# An antibody Fv against an enterococcal PTS EIIA domain

A lysine jutted from one end of the site, its positive charge beside a helical strip of valine and leucine side chains. The target was a PTS EIIA type-2 domain-containing protein from Enterococcus, and the binder was an antibody Fv. All structures and binding outcomes described here were computed rather than measured.

Target sequence: MVKKEIMYQTNFQTKEELFQGVTAFLVDKGFATAEFEAALREREERFPTGLPSEPPAAIPHSDGTYAKEDVIVGILNEQPLEFYQMGTNKSTLLHPRIVFVLLVRDKVTHLDQLQRIIEKAKDHDFLVRLQDASDEGQFTSLIQEEL

Starting Fv: VH: EVQLVESGGGLIQPGGSLRLSCAASGLKLSDDYMSWVRQAPGKGLEWVSVIRQSGNINYADSVKGRFTISRDNSKNTLYLQMNSLRAEDTAVYYCARESDDNDSWGQGTLVTVSS VL: DIQMTQSPSSLSASVGDRVTITCQASQDMFSIFNWYQQKPGKAPKLLIYDETKLATGVPSRFSGSGSGTDFTFTISSLQPEDIATYYCQQQTISKITFGQGTRLEIK

Predicted complex (target, then binder):
Amino acid sequence: MVKKEIMYQTNFQTKEELFQGVTAFLVDKGFATAEFEAALREREERFPTGLPSEPPAAIPHSDGTYAKEDVIVGILNEQPLEFYQMGTNKSTLLHPRIVFVLLVRDKVTHLDQLQRIIEKAKDHDFLVRLQDASDEGQFTSLIQEEL
Amino acid sequence: EVQLVESGGGLIQPGGSLRLSCAASGLKLSDDYMSWVRQAPGKGLEWVSVIRQSGNINYADSVKGRFTISRDNSKNTLYLQMNSLRAEDTAVYYCARESDDNDSWGQGTLVTVSS
Amino acid sequence: DIQMTQSPSSLSASVGDRVTITCQASQDMFSIFNWYQQKPGKAPKLLIYDETKLATGVPSRFSGSGSGTDFTFTISSLQPEDIATYYCQQQTISKITFGQGTRLEIK
């Protein structure tokens, strides 16, 4: 079963700070090893994960080498971050505040979770409610119950 | 000791329907990544459909709208409903379970679509 | 629509030879790349998963390598029981694709 964690109203200035912060969060919980941060950076550089939804989102991920548990972290950052759009060879820059970080051990489960989240990101109402959540409790409920 | 046994193949006229079954033992279908793969006589492998652990389904373009994959967890059986069959659907149909480091395949069931 | 190109389509080699089969696949944000063996009259069998890793019970003479879009399958020393057709496979979020196959025969 994939665990769902949240980071509500974070104040990361760049996607690199987000990668560092989410990795520290996952390591502290015993879910990942510290090398996950570098893996996220390298993977995002080669294969950007920005989603051109409204509001925009991103789905940073890497292979399962550094995962001890299967976890998705739903993150709402205070300011927009810069992510290139998936599949565009860095031709389109997006500015998401919503980021879903995937930490999944095996590749078959990873493909399944990626497909599920990409389909969920097509739900405009869900993303608006997520971005406009009034408090951490509401944000947590949306991630835990609807993602 | 996973075993997959396909059944339901046979001779059918174009436009007809068949339902293939894949009975599984040694695994729980609800926990697995299951697919149908076909092989026309003397030809290579062609993926047909998949149902993933979360229930997400995909089809090859050549069968979309005509074929439906499903599973019955109480019978531990995977199905492929094939409608509007065409001559090019003639093949041995395998069901397969895939995981990262291992796979299991049935021995296949032959479907022949001919006038 | 990105097609996989596997080559050669057939290959004849002697016992003990090094055999190499190649496959070009699509560049995708996340995909799994595997190699399968199918002996005459049998169902396929996984040999190499995730580009380079040996499946359970597969002899070490089989190996996979490559990255991005170019992948290579190697038999370091061909054995008589390796007569088979070999397929590459790529799995993406939306589809699974097999290469056209390479029929391997012993001289």

Numbering runs sequentially along each chain. Binder residues are labelled heavy or light, and unlabelled residues belong to the target. Each mutant was built on, and compared with, the current lead, initially the starting Fv.

## The CDR-L1 and CDR-H3 contacts

The first mutant combined heavy Gln53→Asn + light Phe30→His. The glutamine had grazed Val108, Thr109 and Asp112, while the phenylalanine lay against His61, Lys107, His110, Leu111 and Leu114. This binder was predicted to be far looser than the current lead. No reliable complex emerged, so its contacts were unknown, but a polar ring may have suited the leucines poorly.

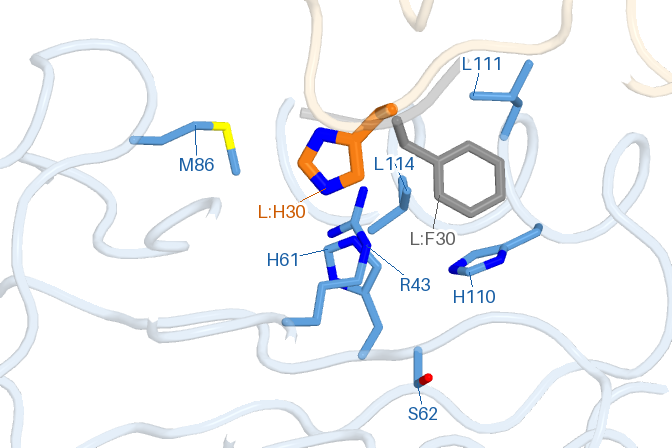
Light Phe30→His near His61, His110, Leu111 and Leu114, with the old side chain gray, the new one orange and target residues blue. These views use one predicted model apiece and draw its polar contacts as dashes; the text counts only contacts that most of the models share.

Heavy Asp100→Gln + light Met29→Glu changed two charges. The aspartate had hydrogen-bonded to the backbone of Lys107 and Val108 but sat close to Asp106. The methionine touched Met86, and its backbone bonded to Arg43. The mutant outperformed the current lead in predicted binding and replaced it. The glutamine kept the Lys107 bond, and the glutamate added Phe47 to the methionine's contacts, while light Phe30 lost His61. Relief of repulsion from Asp106 was a plausible reason, although neither substitution was tested alone.

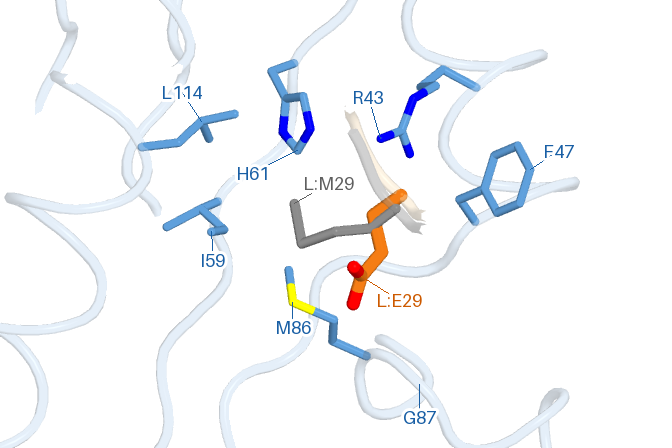
Light Met29→Glu near Arg43, Phe47 and Met86.

## CDR-H2 and Gln115

In heavy Asn56→Ile + light Gln91→Leu, the asparagine had rested on Gln115 and the glutamine had brushed Leu111. The modelled complex was less stable. The isoleucine reached Gln115, Arg116 and Glu119, the leucine remained marginal, and light Gln27 lost Phe47. These contacts did not clearly explain the decline.

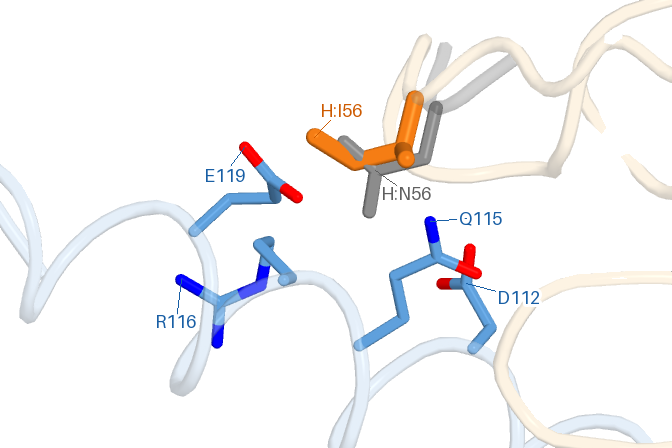
Heavy Asn56→Ile near Gln115, Arg116 and Glu119.

Heavy Arg52→Tyr + heavy Asn56→Ile altered two neighbors of Gln115. The arginine had hydrogen-bonded to it while touching Leu111 and Asp112, and the asparagine had leaned on it. This mutant showed greatly reduced predicted binding. The tyrosine kept Leu111 and the Gln115 bond but left Asp112, and the isoleucine touched only Glu119. The pair apparently sat poorly against the helix in this Fv.

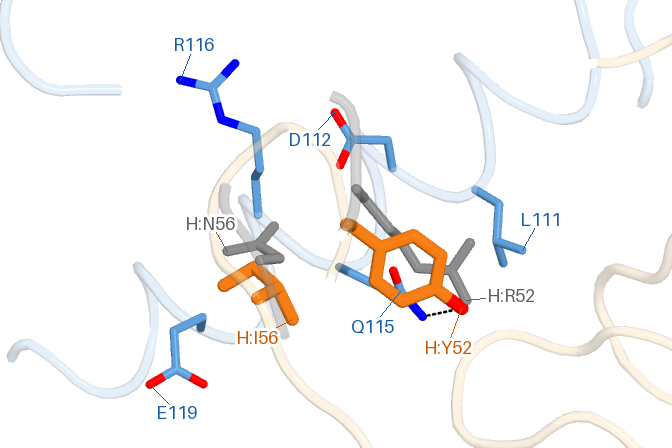
Heavy Arg52→Tyr + heavy Asn56→Ile near Leu111, Asp112, Gln115 and Glu119.

Heavy Arg52→Tyr + light Gln91→Leu replaced the same arginine and the glutamine bordering Leu111. Binding was predicted to be looser. The tyrosine lay against Val108 and Asp112 without bonding to Gln115, and the leucine again added little. Heavy Asn56 gained a bond to Asp112, but light Ile32 lost Leu111, so poorer coverage of that leucine may have contributed.

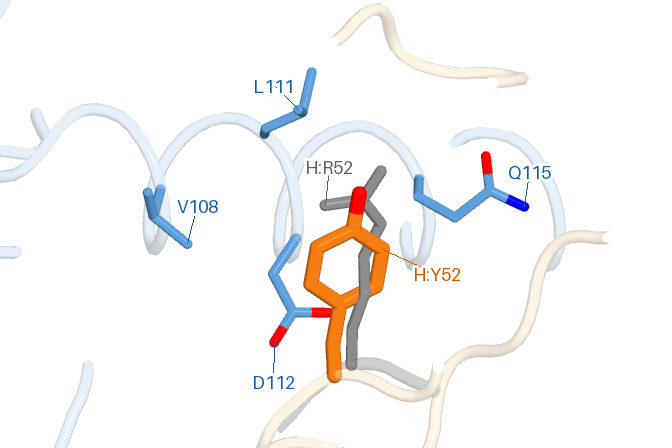
Heavy Arg52→Tyr near Val108, Leu111, Asp112 and Gln115.

## Around Leu111 and Leu114

Light Glu29→Trp + light Phe30→Ser moved aromatic bulk one position along CDR-L1. The glutamate had touched Arg43, Phe47 and Met86, and the phenylalanine had covered Lys107, His110, Leu111 and Leu114. The mutant fell far short of the current lead in computed binding. The tryptophan added His61, Leu114 and Ile118, but the serine made only glancing contacts. A ring next door seemingly could not replace one seated against the helix.

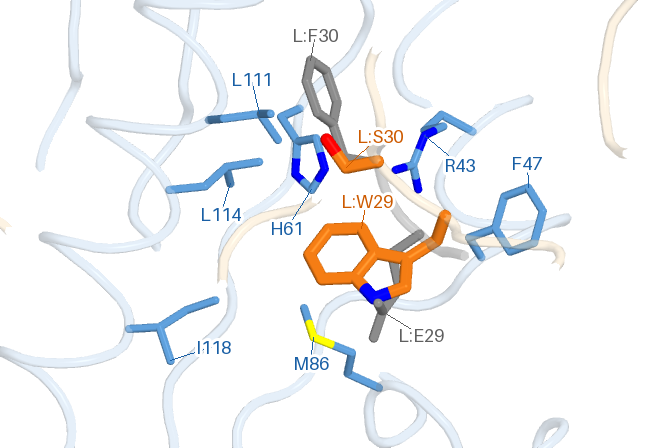
Light Glu29→Trp + light Phe30→Ser near Phe47, Met86, Leu111 and Leu114.

Heavy Arg52→Trp + light Asp50→Ser removed the arginine spanning Leu111, Asp112 and Gln115, along with the aspartate's salt bridge to Lys107. The predicted complex was much less stable. The tryptophan touched only Gln115, and the serine scarcely reached the target. Light Ser31 and light Glu51 engaged Lys107 instead, the latter through a salt bridge, but heavy Ser54, heavy Asn56 and heavy Gln100 each lost an interaction. The replacement bridge apparently could not offset the wider disruption.

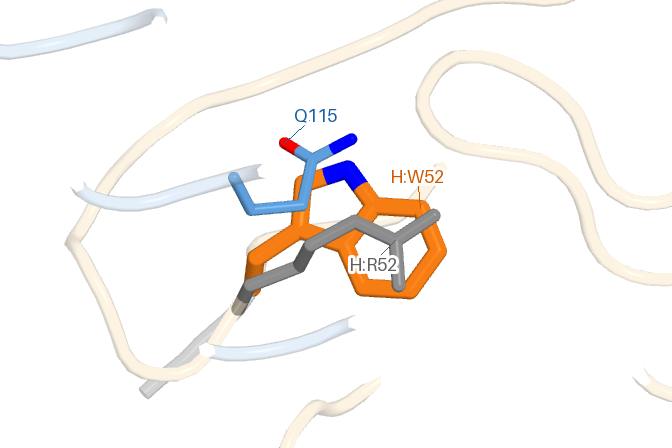
Heavy Arg52→Trp near Gln115, with the old binder laid onto the new pose.

Heavy Arg52→Gly + light Phe30→Ile shrank two side chains that had both touched Leu111. The mutant showed sharply reduced binding in the prediction. The glycine only skimmed Asp112, and the isoleucine met His61, His110, Leu111 and Leu114 but missed Lys107. New hydrogen bonds from heavy Tyr33 to Gln115 and from heavy Gln53 to Asp112 probably could not repay the lost packing.

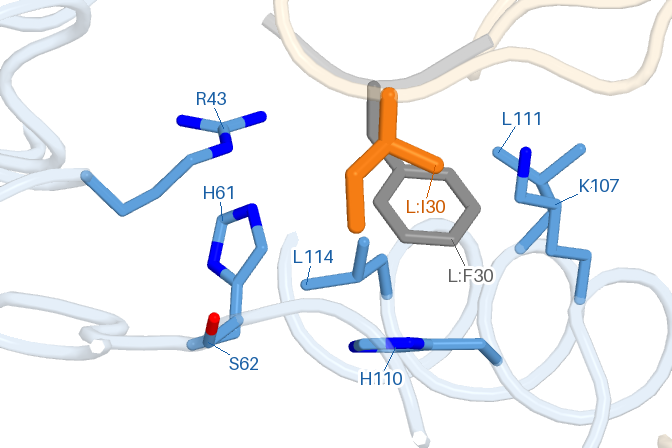
Light Phe30→Ile near His61, Lys107, His110, Leu111 and Leu114.

Light Asp28→Leu + light Phe30→Tyr changed a residue at the fringe of Phe47 and the ring covering Leu111 and Leu114. The binder was predicted to be looser. The leucine stayed peripheral, while the tyrosine kept the ring's contacts and added His61 and Asp63. Heavy Gln100 lost its Lys107 bond. Burying a hydroxyl may have carried a cost, though the contacts left the cause uncertain.

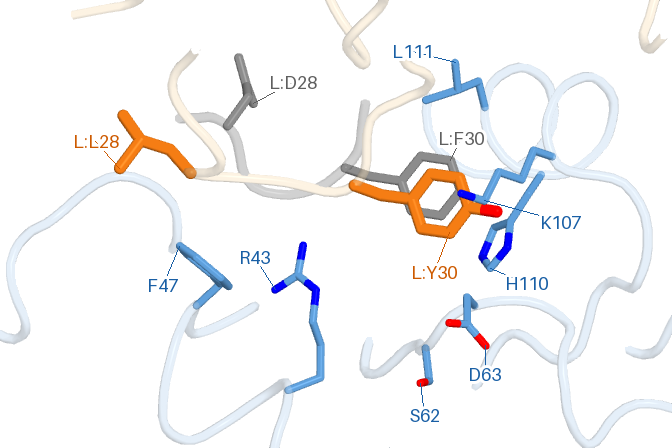
Light Phe30→Tyr + light Asp28→Leu near Phe47, Asp63, Lys107 and Leu111.

## Beside Lys107 and Val108

Heavy Tyr33→Ala + heavy Glu98→Leu replaced two residues with no persistent target contact in the current lead. The mutant surpassed it in predicted binding and took its place. Both new side chains merely grazed Val108, while heavy Gln53 settled against Asp112 and bonded to it through its own backbone. Removing bulk and charge near the hydrophobic valine may have let CDR-H2 seat better.

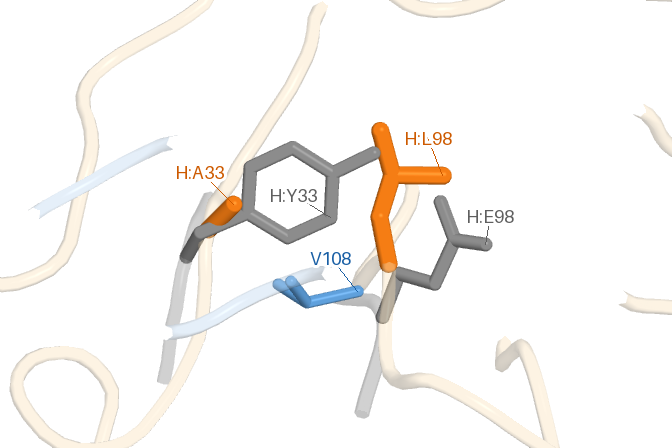
Heavy Tyr33→Ala + heavy Glu98→Leu near Val108.

In light Asp50→Gln + light Thr92→Tyr, the aspartate had formed the Lys107 salt bridge and the threonine had lightly touched Leu111. The complex was predicted to be far less stable, and no dependable binding arrangement was found. Lost charge pairing or crowding by the tyrosine could have been responsible.

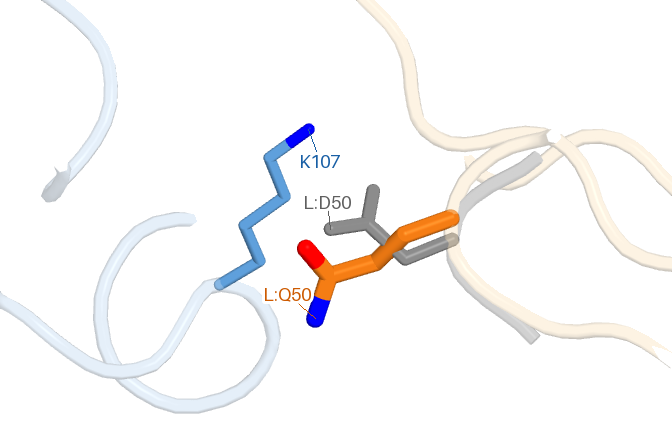
Light Asp50→Gln near Lys107, with the mutant laid onto the earlier design's pose.

## Asp112 and the flanking contacts

Heavy Arg52→Tyr + heavy Asn56→Ile was tried again, now alongside heavy Ala33 and heavy Leu98. The arginine still spanned Leu111, Asp112 and Gln115, and the asparagine still rested on Gln115. The mutant showed improved predicted binding and became the current lead. The tyrosine covered Val108, Leu111 and Asp112, the isoleucine met Gln115 and Arg116, and light Gln91 closed on Leu111. Some contacts lapsed, including the heavy Gln53 bond to Asp112. Since this pair had fared badly before, the substitutions at heavy 33 and 98 had probably made room for the ring to lie along the helix.

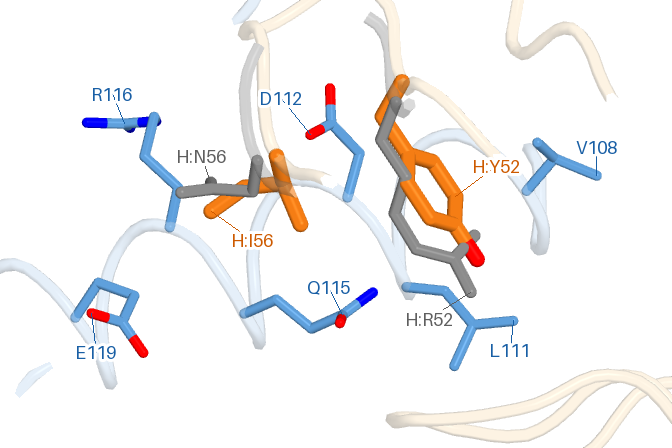
Heavy Arg52→Tyr + heavy Asn56→Ile near Val108, Leu111, Asp112, Gln115 and Arg116.

Heavy Ser54→Asp + heavy Asn58→Arg replaced two hydrogen-bonding residues. The serine had held Asp112 through both backbone and side chain, and the asparagine had bonded to Gln115. The binder was predicted to be far looser, and could not be placed reliably on the target. Repulsion between the new aspartate and Asp112 was a likely contributor, though the longer arginine may also have interfered.

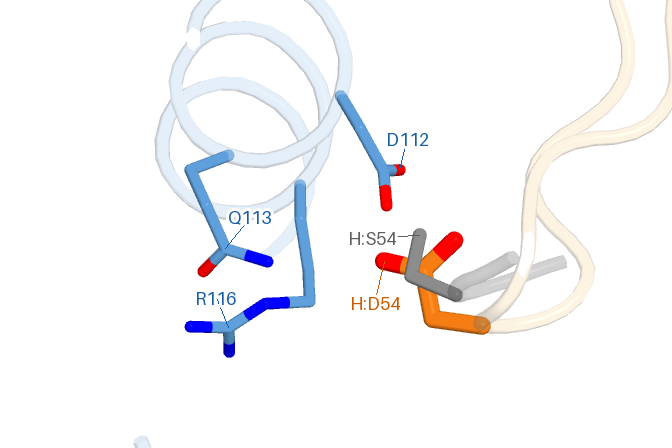
Heavy Ser54→Asp near Asp112, Gln113 and Arg116, with the mutant laid onto the earlier design's pose.

In heavy Gln53→Tyr + light Glu29→Val, the glutamine had bonded to Thr109, and the glutamate had touched Phe47 and bonded to Arg43 through its backbone. The mutant underperformed the current lead in modelled binding. The tyrosine only brushed Met1 and Asp112, while the valine kept the backbone bond and traded Phe47 for Met86. Losing the Thr109 bond and the contact of heavy Tyr52 with Leu111 may have outweighed new bonds to Lys107 and Gln115.

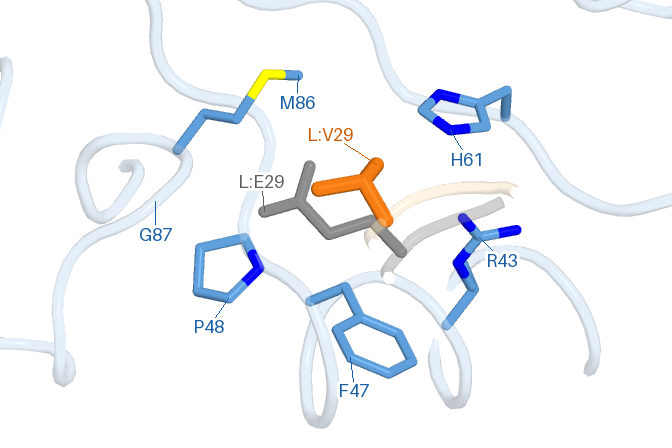
Light Glu29→Val near Arg43, Phe47 and Met86.

Light Ile32→Val + light Asp50→Asn shortened a side chain touching Lys107, Val108 and Leu111, and neutralized the salt-bridge partner of Lys107. The computed complex was much less stable. The valine lost Leu111, while the asparagine hydrogen-bonded to Lys107 and touched Asp63. The binder shifted, with heavy Tyr52 leaving Val108 and heavy Ile56 leaving Gln115 and Arg116. These small changes had apparently unsettled both chains.

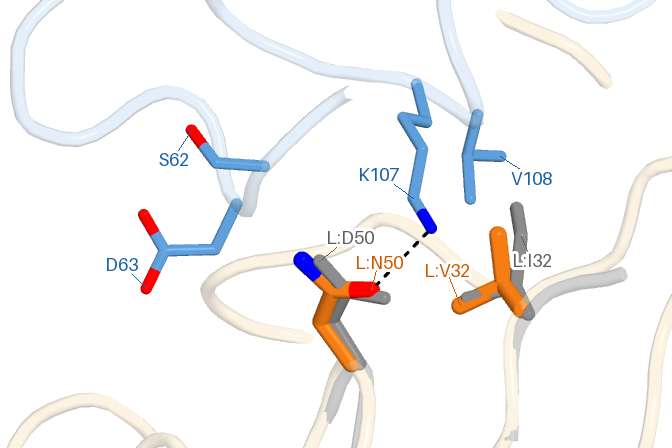
Light Ile32→Val + light Asp50→Asn near Asp63, Lys107 and Val108, with the old binder laid onto the new pose.

## What the predictions favored

The best design carried heavy Tyr33→Ala + heavy Arg52→Tyr + heavy Asn56→Ile + heavy Glu98→Leu + heavy Asp100→Gln + light Met29→Glu. It was predicted to bind far better than the starting Fv, and its interface was modelled with confidence.

Final Fv: VH: EVQLVESGGGLIQPGGSLRLSCAASGLKLSDDAMSWVRQAPGKGLEWVSVIYQSGIINYADSVKGRFTISRDNSKNTLYLQMNSLRAEDTAVYYCARLSQDNDSWGQGTLVTVSS VL: DIQMTQSPSSLSASVGDRVTITCQASQDEFSIFNWYQQKPGKAPKLLIYDETKLATGVPSRFSGSGSGTDFTFTISSLQPEDIATYYCQQQTISKITFGQGTRLEIK

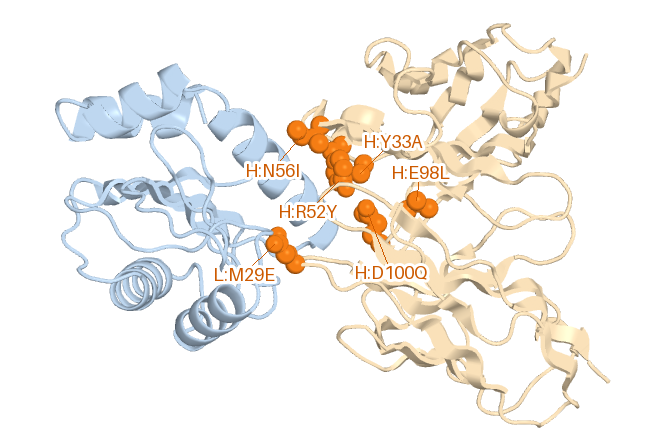
The whole final complex, with the target pale blue, the binder pale orange and side chains that differ from the start as orange spheres.

Because substitutions came in pairs, preferences at single positions remained inferences. The predictions favored hydrophobic coverage of Val108, Leu111 and Leu114, supplied by light Phe30, light Ile32 and heavy Tyr52. That tyrosine and heavy Ile56, which lay against Gln115 and Arg116, were favored only with heavy Ala33 and heavy Leu98 in place.

Around this core, the models favored an acid at light 50 for Lys107 and neutral hydrogen-bonding side chains at heavy 53, 54 and 58 for Thr109, Asp112 and Gln115. Light Glu29 suited the edge at Arg43 and Phe47, although its hydrogen bond came from the backbone. The changes to avoid, on this computed evidence, were replacing light Phe30, neutralizing light Asp50, giving up contact with Leu111, and placing an acid at heavy 54 or 100, close to the target's own aspartates.